The target is a Pezizales member of the family of membrane-associated proteins in eicosanoid and glutathione metabolism.

Target sequence: MTLSSIPHEFSYALAGLFATALVGQYHSVLVGSARKAAKVPYPNAYASAEDASKDKEKFRFNCAQRAHSNYLENLSVVLPAFLASTIHYPTVSSSLLGLWLAARVVYTHGYIGSEHNSTGRGRYKGIFFHFAQFGLIITAGMSAWKLYSTGI

Starting minibinder sequence: LYAAAISTLKSLVKSLKAEGDPIFKPLINNLKGAVGAVKILLAEAGGSFDDPDADDDDKYMSNKDAKKRGKKMLKMFKKMDQ

Computed backbone of the complex, before any changes:
Amino acid sequence: MTLSSIPHEFSYALAGLFATALVGQYHSVLVGSARKAAKVPYPNAYASAEDASKDKEKFRFNCAQRAHSNYLENLSVVLPAFLASTIHYPTVSSSLLGLWLAARVVYTHGYIGSEHNSTGRGRYKGIFFHFAQFGLIITAGMSAWKLYSTGI
Amino acid sequence: LYAAAISTLKSLVKSLKAEGDPIFKPLINNLKGAVGAVKILLAEAGGSFDDPDADDDDKYMSNKDAKKRGKKMLKMFKKMDQ
Repeated sequence: MTLSSIPHEFSYALAGLFATALVGQYHSVLVGSARKAAKVPYPNAYASAEDASKDKEKFRFNCAQRAHSNYLENLSVVLPAFLASTIHYPTVSSSLLGLWLAARVVYTHGYIGSEHNSTGRGRYKGIFFHFAQFGLIITAGMSAWKLYSTGI
Repeated sequence: LYAAAISTLKSLVKSLKAEGDPIFKPLINNLKGAVGAVKILLAEAGGSFDDPDADDDDKYMSNKDAKKRGKKMLKMFKKMDQ
């Protein structure tokens, strides 16, 4: 099989995977920038809660770092669900991944913009990522069932 | 961004309804709930989306019930978000 035998609608799936990698890099850049501003040394993943309560930049760094780890945690669910979904539903799964990625950017941007010493509640601006994530899980189950029941 | 998300979700619902296969019903209802949820987030951000309820279909969850479900799910997601 050559790349020319792959249906065109899978190009959106490849674009979605590429965008997933770009959003990952976006998080890495934001954490690095926030770490520099907060002067938090390696190997510390976070500033202490006490230090962050006294220093807005350390608080913002903790928000950026938590948003980054939260992205990776949820990606471990989204990526397998997306790959399974796209077997039978490439257009639907690609749209849901796109919505998920957009919501993740809003989530992270909102997290970093949270009021100092809040619970990081600015992240809730992007909380709708959960709908796209559940949509991908449902669609993955539908894709698996379709293959099992029809053999196609 | 919220308005674009609403438009994309509505387009997905329309496309899935056109398929007519009842296997899509749970996904359609979930996506209708998501539209309701994003409208709430947009309103909290000071925006609006002009969207009449003319698109309701007896086969699927009403837009009114979808908005109620979307509101409940937003509250749940805020509580469970790690």

All structures described here, and all gains, losses and neutral effects, are computational estimates rather than measurements.

## Mutant 1

Phe77Leu yielded a binder predicted to grip the target about as firmly as the starting design. In the binder's third helix, Phe77 had rested against target His130, Phe131 and Phe134. The smaller leucine lost Phe134, suggesting that this contact was dispensable. The starting design was retained.

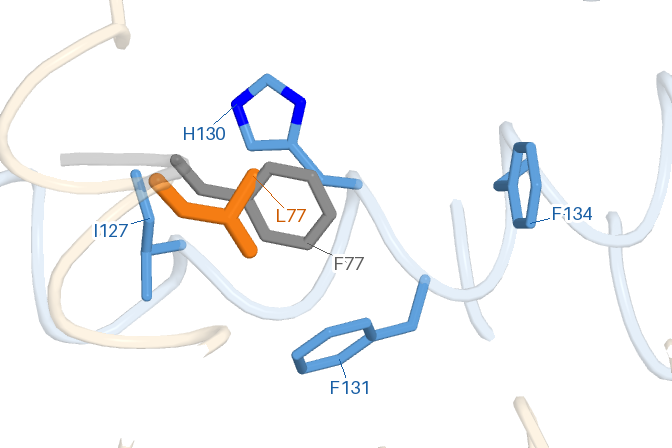
Phe77Leu beside target His130, Phe131 and Phe134, with the old side chain gray, the new one orange and target residues blue. These views use one predicted model apiece and draw its polar contacts as dashes; the text goes by what most predictions agree on, which may be fewer bonds.

## Mutant 2

With Thr8Val and Ala37Val, predicted binding was looser than for the starting design. Binder Thr8, in the first helix, had touched target Leu99, and Ala37, in the second, target Phe131. Valine may have crowded that ring, but the mutant could not be placed reliably and neither replacement was tested alone.

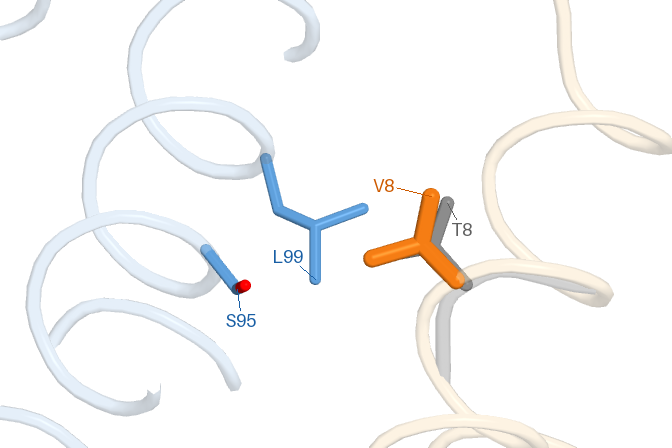
Thr8Val beside target Ser95 and Leu99.

## Mutant 3

Of the starting design and the Lys78Asp mutant, the better predicted binder was the starting design, by far. Binder Lys78, in the third helix, had lain against target Tyr124 and hydrogen-bonded to it through its own backbone. No dependable pose emerged, but short, negative aspartate plausibly made a poor substitute for lysine's long aliphatic stem.

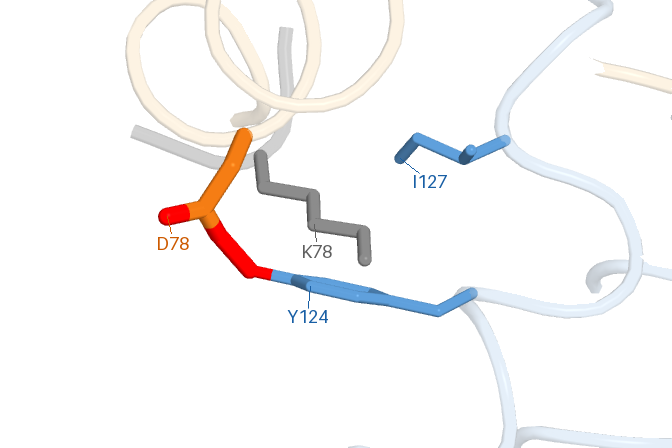
Lys78Asp near target Tyr124 and Ile127.

## Mutant 4

When Leu1Met was made, the binder's predicted affinity climbed. At the binder's N-terminus, leucine had reached only target Val106, whereas methionine also met Ala102 and Phe128. Its flexible, unbranched chain probably fitted this hydrophobic patch better. This mutant became the best design so far.

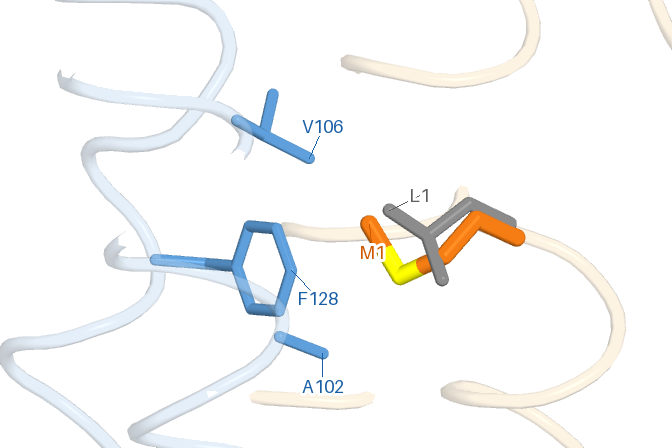
Leu1Met with target Ala102, Val106 and Phe128.

## Mutant 5

Next came Phe24Asn with Asn29Ile, which improved modelled binding. Both sat in the binder's second helix. Phe24 had leaned on target Tyr89 and Met142, which asparagine only grazed, and binder position 29 had no stable contact before or after. Elsewhere, binder Lys78 gained target Ile127, and binder Phe77 lost target Phe134. These contacts did not readily explain the gain. Both replacements were carried forward.

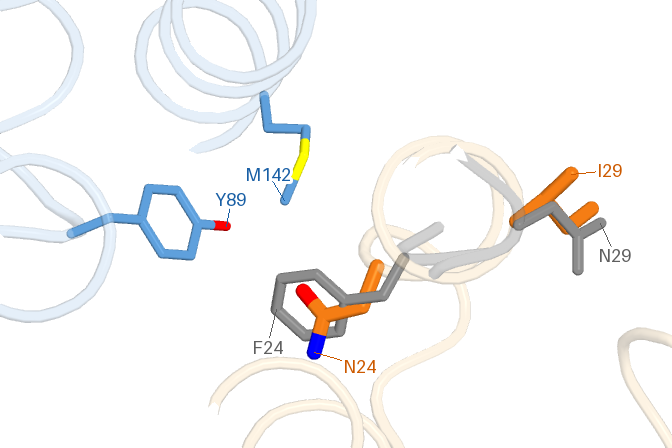
Phe24Asn and Asn29Ile with target Tyr89 and Met142.

## Mutant 6

For Met1Phe, Asp21Glu and Asp81Tyr, computed binding deteriorated sharply relative to the best design so far, leaving no trustworthy pose. Among these binder loop residues, Met1 had covered the target's Val106 patch and Asp21 had brushed target Lys146. Binder Asp81 had hydrogen-bonded to target Tyr107 and His130 and formed a salt bridge with Arg123. Uncharged tyrosine could not keep that bridge, one possible cause of the decline.

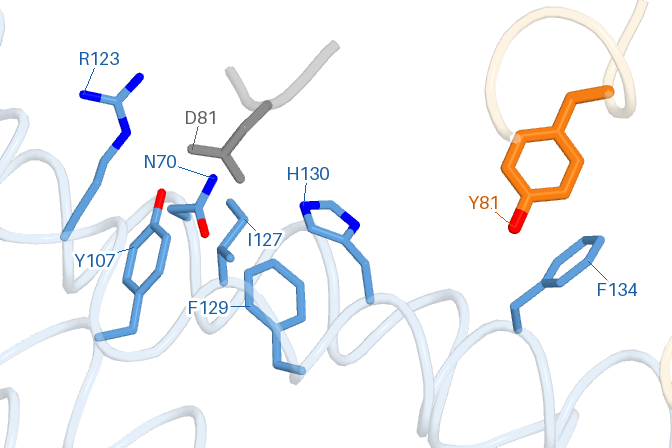
Asp81Tyr, overlaid on the earlier pose, near target Tyr107, Arg123 and His130.

## Mutant 7

Ala5Leu, Asn30Gln and Leu41Ala yielded a binder expected to grip far less firmly than the best design so far. Binder Ala5 had skimmed target Leu99 and Phe128, Asn30 had met target Phe134 and Ile138, and Leu41 had covered target Ile127 and Phe128. Crowding at position 5 or lost packing at 41 could have contributed, though the mutant's placement was uncertain.

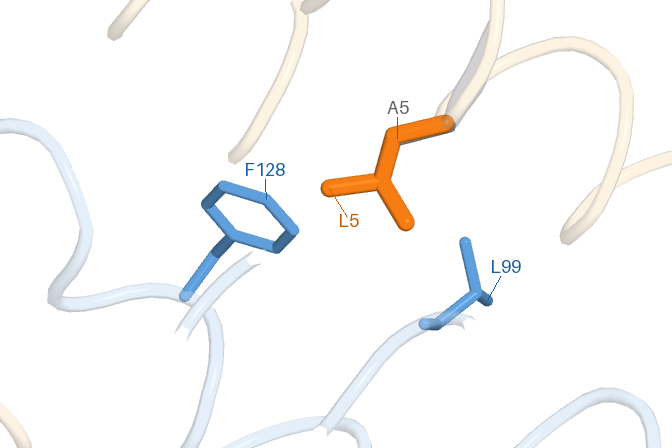
Ala5Leu, overlaid on the earlier pose, beside target Leu99 and Phe128.

## Mutant 8

With Leu12Phe, Leu16Met and Leu27Tyr, predicted binding was much looser than for the best design so far. Binder Leu12 had nestled against target Val92, Ser95 and Leu96, Leu16 had grazed target Val92, and Leu27 had fitted against target Gly135, Ile138 and Met142. Aromatic rings may have been too bulky here, but there was no reliable pose to confirm it.

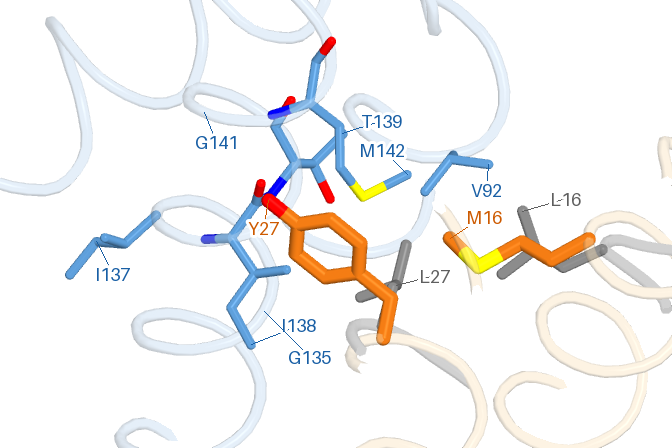
Leu27Tyr and Leu16Met, overlaid on the earlier pose, with target Val92, Gly135, Ile138 and Met142.

## Mutant 9

Between the best design so far and the mutant carrying Met1Leu and Ser48Glu, the predictions preferred the former. Restoring leucine gave up target Ala102 and Phe128, while binder loop position 48 made no lasting contact either way. Since this reversed the earlier Leu1Met gain, losing methionine was the likelier cause.

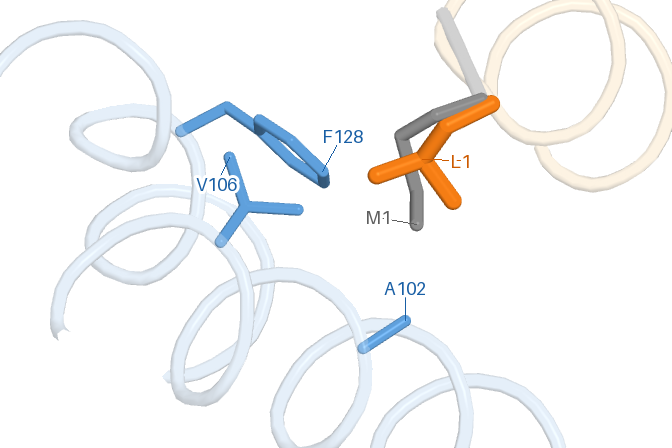
Met1Leu with target Ala102, Val106 and Phe128.

## Mutant 10

When Lys14Arg was made, predicted affinity was preserved. This position in the binder's first helix kept its positive charge, and neither side chain steadily engaged the target, which probably explained the tie. The replacement was not kept.

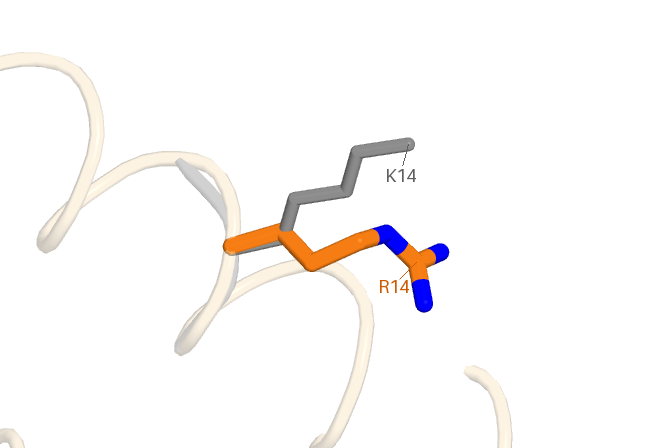
Lys14Arg, with no target residue near enough to draw.

## Mutant 11

Asn24Tyr with Lys78Ile worsened modelled binding. Tyrosine restored packing against target Tyr89 and Met142. Isoleucine still touched target Tyr124, but lost the backbone hydrogen bond to it and the contact with Ile127. Either replacement could have been responsible, and the restored aromatic packing showed that added contact need not mean a better design.

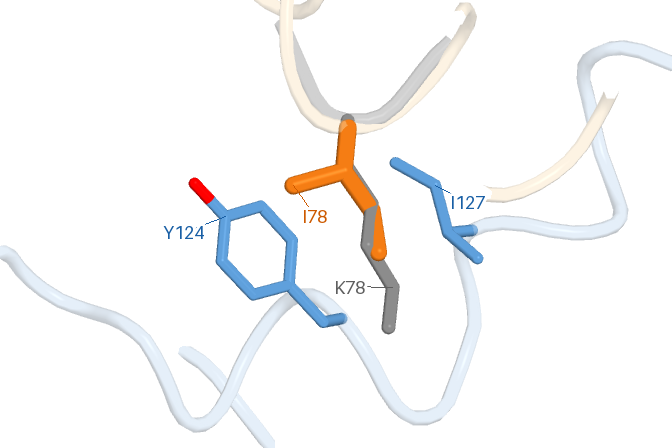
Lys78Ile near target Tyr124 and Ile127.

## Mutant 12

For Leu12Asp with Phe77His, computed binding fell far below that of the best design so far. Aspartate hydrogen-bonded to target Ser95 but abandoned leucine's packing against Val92, Ser95 and Leu96. Histidine left target His130 and Phe131 and merely brushed Tyr124. A charge in a largely hydrophobic patch probably cost more than a hydrogen bond repaid, although histidine may have contributed too.

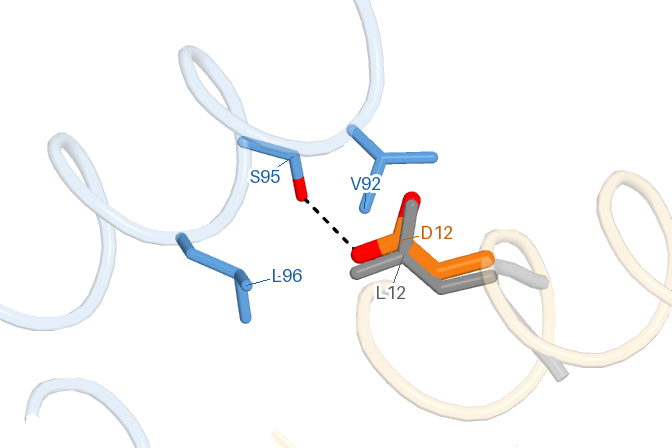
Leu12Asp beside target Val92, Ser95 and Leu96.

## Mutant 13

Ile23Asn, Asn30Met and Leu31Met, all in the second helix, yielded a binder predicted to hold far less firmly than the best design so far. Binder Ile23 had pressed against target Met142 and Trp145, which asparagine scarcely reached. Binder Met30 added target Phe131, and Met31 settled onto target Leu96. Lost hydrophobic cover at position 23 may have outweighed these additions.

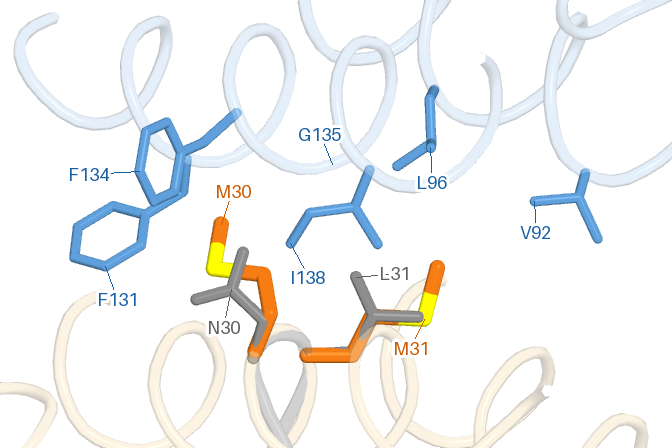
Asn30Met and Leu31Met with target Leu96, Phe131, Phe134 and Ile138.

## Mutant 14

With Thr8Ile, predicted binding was on par with the best design so far. Both beta-branched side chains lay against target Leu99, so exchanging a hydroxyl for more hydrocarbon apparently added little. The best design so far stayed unchanged.

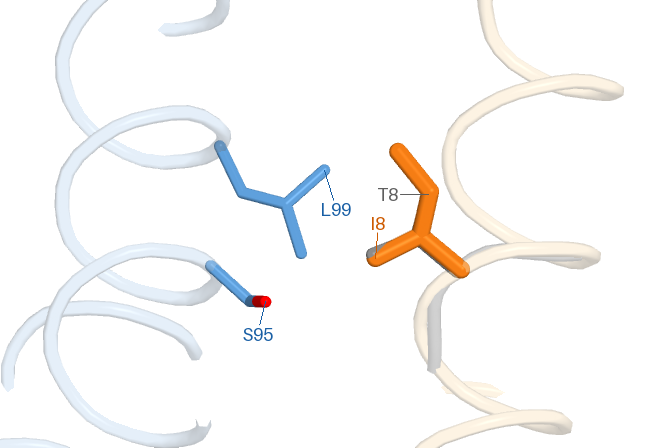
Thr8Ile beside target Ser95 and Leu99.

## Mutant 15

Of the best design so far and the mutant carrying Phe77Ser and Asp81Glu, neither was the better predicted binder. Glutamate preserved the hydrogen bonds to target Tyr107 and His130 and the salt bridge with Arg123, suggesting that either acid suited this site. Serine traded target Phe131 for Ile127, while binder Val38 shifted onto target Phe131, perhaps compensating. Neither replacement was kept.

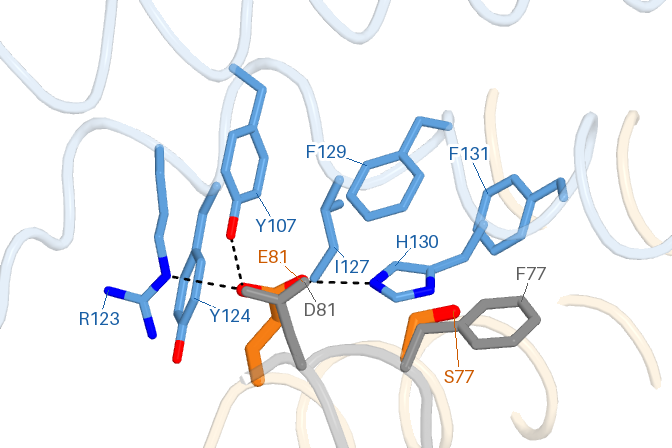
Asp81Glu and Phe77Ser with target Tyr107, Arg123, Ile127, His130 and Phe131.

## Mutant 16

When Leu27Asn, Lys78Phe and Asp81Leu were made, predicted affinity dropped steeply, and no convincing pose remained. The binder residue that had faced target Ile138 and Met142 became polar, the acid paired with target Arg123 became hydrophobic, and a rigid ring replaced the lysine beside target Tyr124. Any of these could have spoiled the fit.

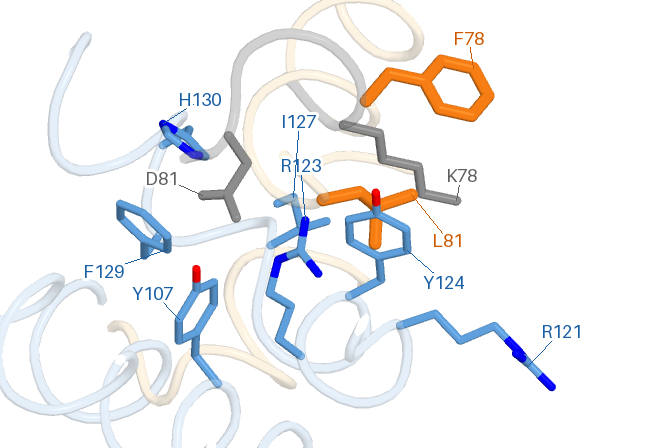
Asp81Leu and Lys78Phe, overlaid on the earlier pose, near target Tyr107, Arg123, Tyr124 and His130.

## Mutant 17

Next came Met1Gln, Ala5Gln and Leu27Met, which greatly worsened modelled binding. Binder Gln1 retained only target Val106, Gln5 pressed onto target Leu99 and Phe128, and Met27 kept leucine's partners. Placing polar amides against hydrophobic surface was a plausible cause, though no replacement was isolated.

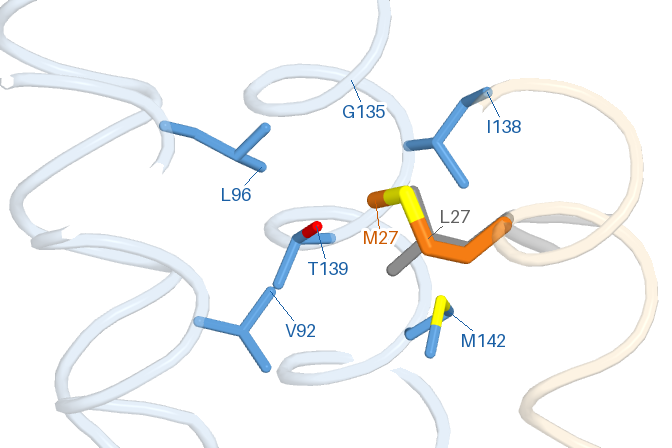
Leu27Met with target Gly135, Ile138 and Met142.

## Mutant 18

For Tyr2Trp, computed binding deteriorated relative to the best design so far. At the start of the binder's first helix, both rings lay against target Phe128, but only tyrosine hydrogen-bonded to the backbone of target Lys125. Binder Met1 also exchanged target Phe128 for Ala103. Tyrosine's hydroxyl and smaller ring probably suited this spot better.

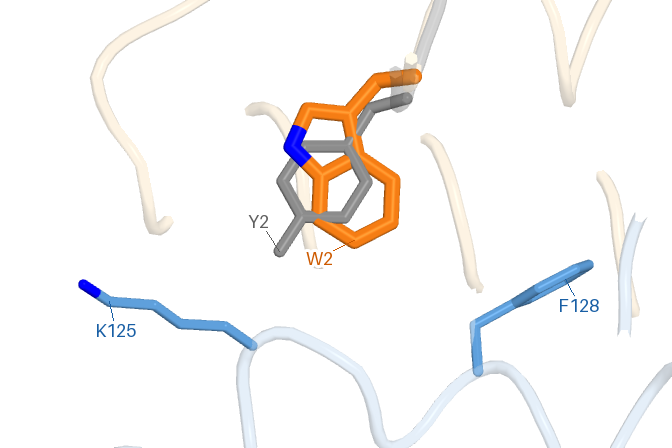
Tyr2Trp beside target Lys125 and Phe128.

## Mutant 19

Thr8Ile, Asn30Phe and Gly33Ile yielded a binder predicted to grip more firmly than the best design so far. Binder Phe30 kept asparagine's contacts with target Phe134 and Ile138 and added Phe131 and Gly135, where the absent side chain may have left room for a ring. Binder Ile8 still touched target Leu99 and had been neutral alone. Position 33 made no steady contact, but replacing glycine could have stabilized the binder's second helix, so the credit could not go to Phe30 alone. All three were kept.

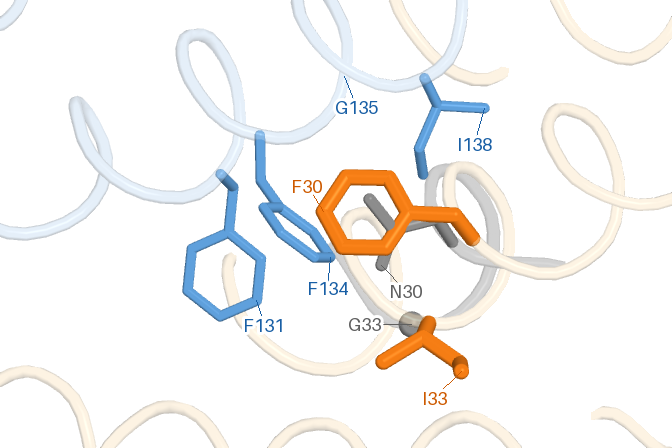
Asn30Phe and Gly33Ile with target Phe131, Phe134, Gly135 and Ile138.

## The resulting design

The best design overall carried Leu1Met, Thr8Ile, Phe24Asn, Asn29Ile, Asn30Phe and Gly33Ile, and was predicted to bind far better than the starting design.

Final sequence: MYAAAISILKSLVKSLKAEGDPINKPLIIFLKIAVGAVKILLAEAGGSFDDPDADDDDKYMSNKDAKKRGKKMLKMFKKMDQ

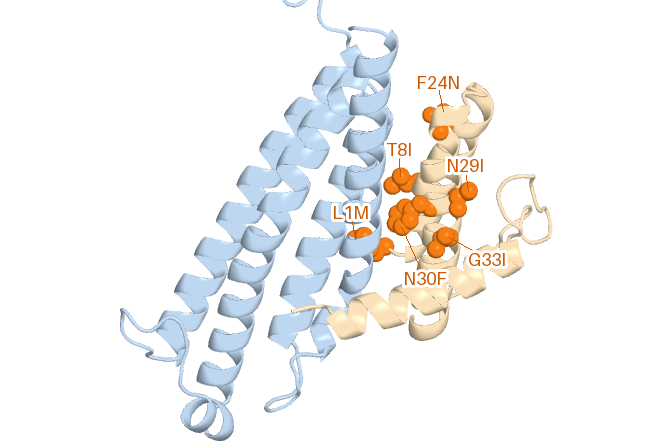
The final complex, with the target pale blue, the binder pale orange and side chains that differ from the start as orange spheres.

The predictions favored a broad hydrophobic binder face. It included flexible methionine at position 1 against target Ala102, Val106 and Phe128, leucine at 12 against target Val92 and Leu96, and aliphatic residues at 23 and 27 around target Met142. Phenylalanine at 30, introduced alongside isoleucines at 8 and 33, covered the target helix from Phe131 to Ile138.

They also favored a few polar anchors: tyrosine at binder position 2 for the backbone of target Lys125, lysine at 78 beside target Tyr124, and an acid at 81 for target Tyr107, Arg123 and His130. Binder positions 8, 14 and 77 tolerated some variation.

The clearest replacements to avoid were Lys78Asp and Tyr2Trp. Combined mutants also argued, less directly, against polar side chains at binder positions 1, 5, 12, 23 and 27, extra bulk at 5, 12, 27 and 37, and loss of the charge at 81.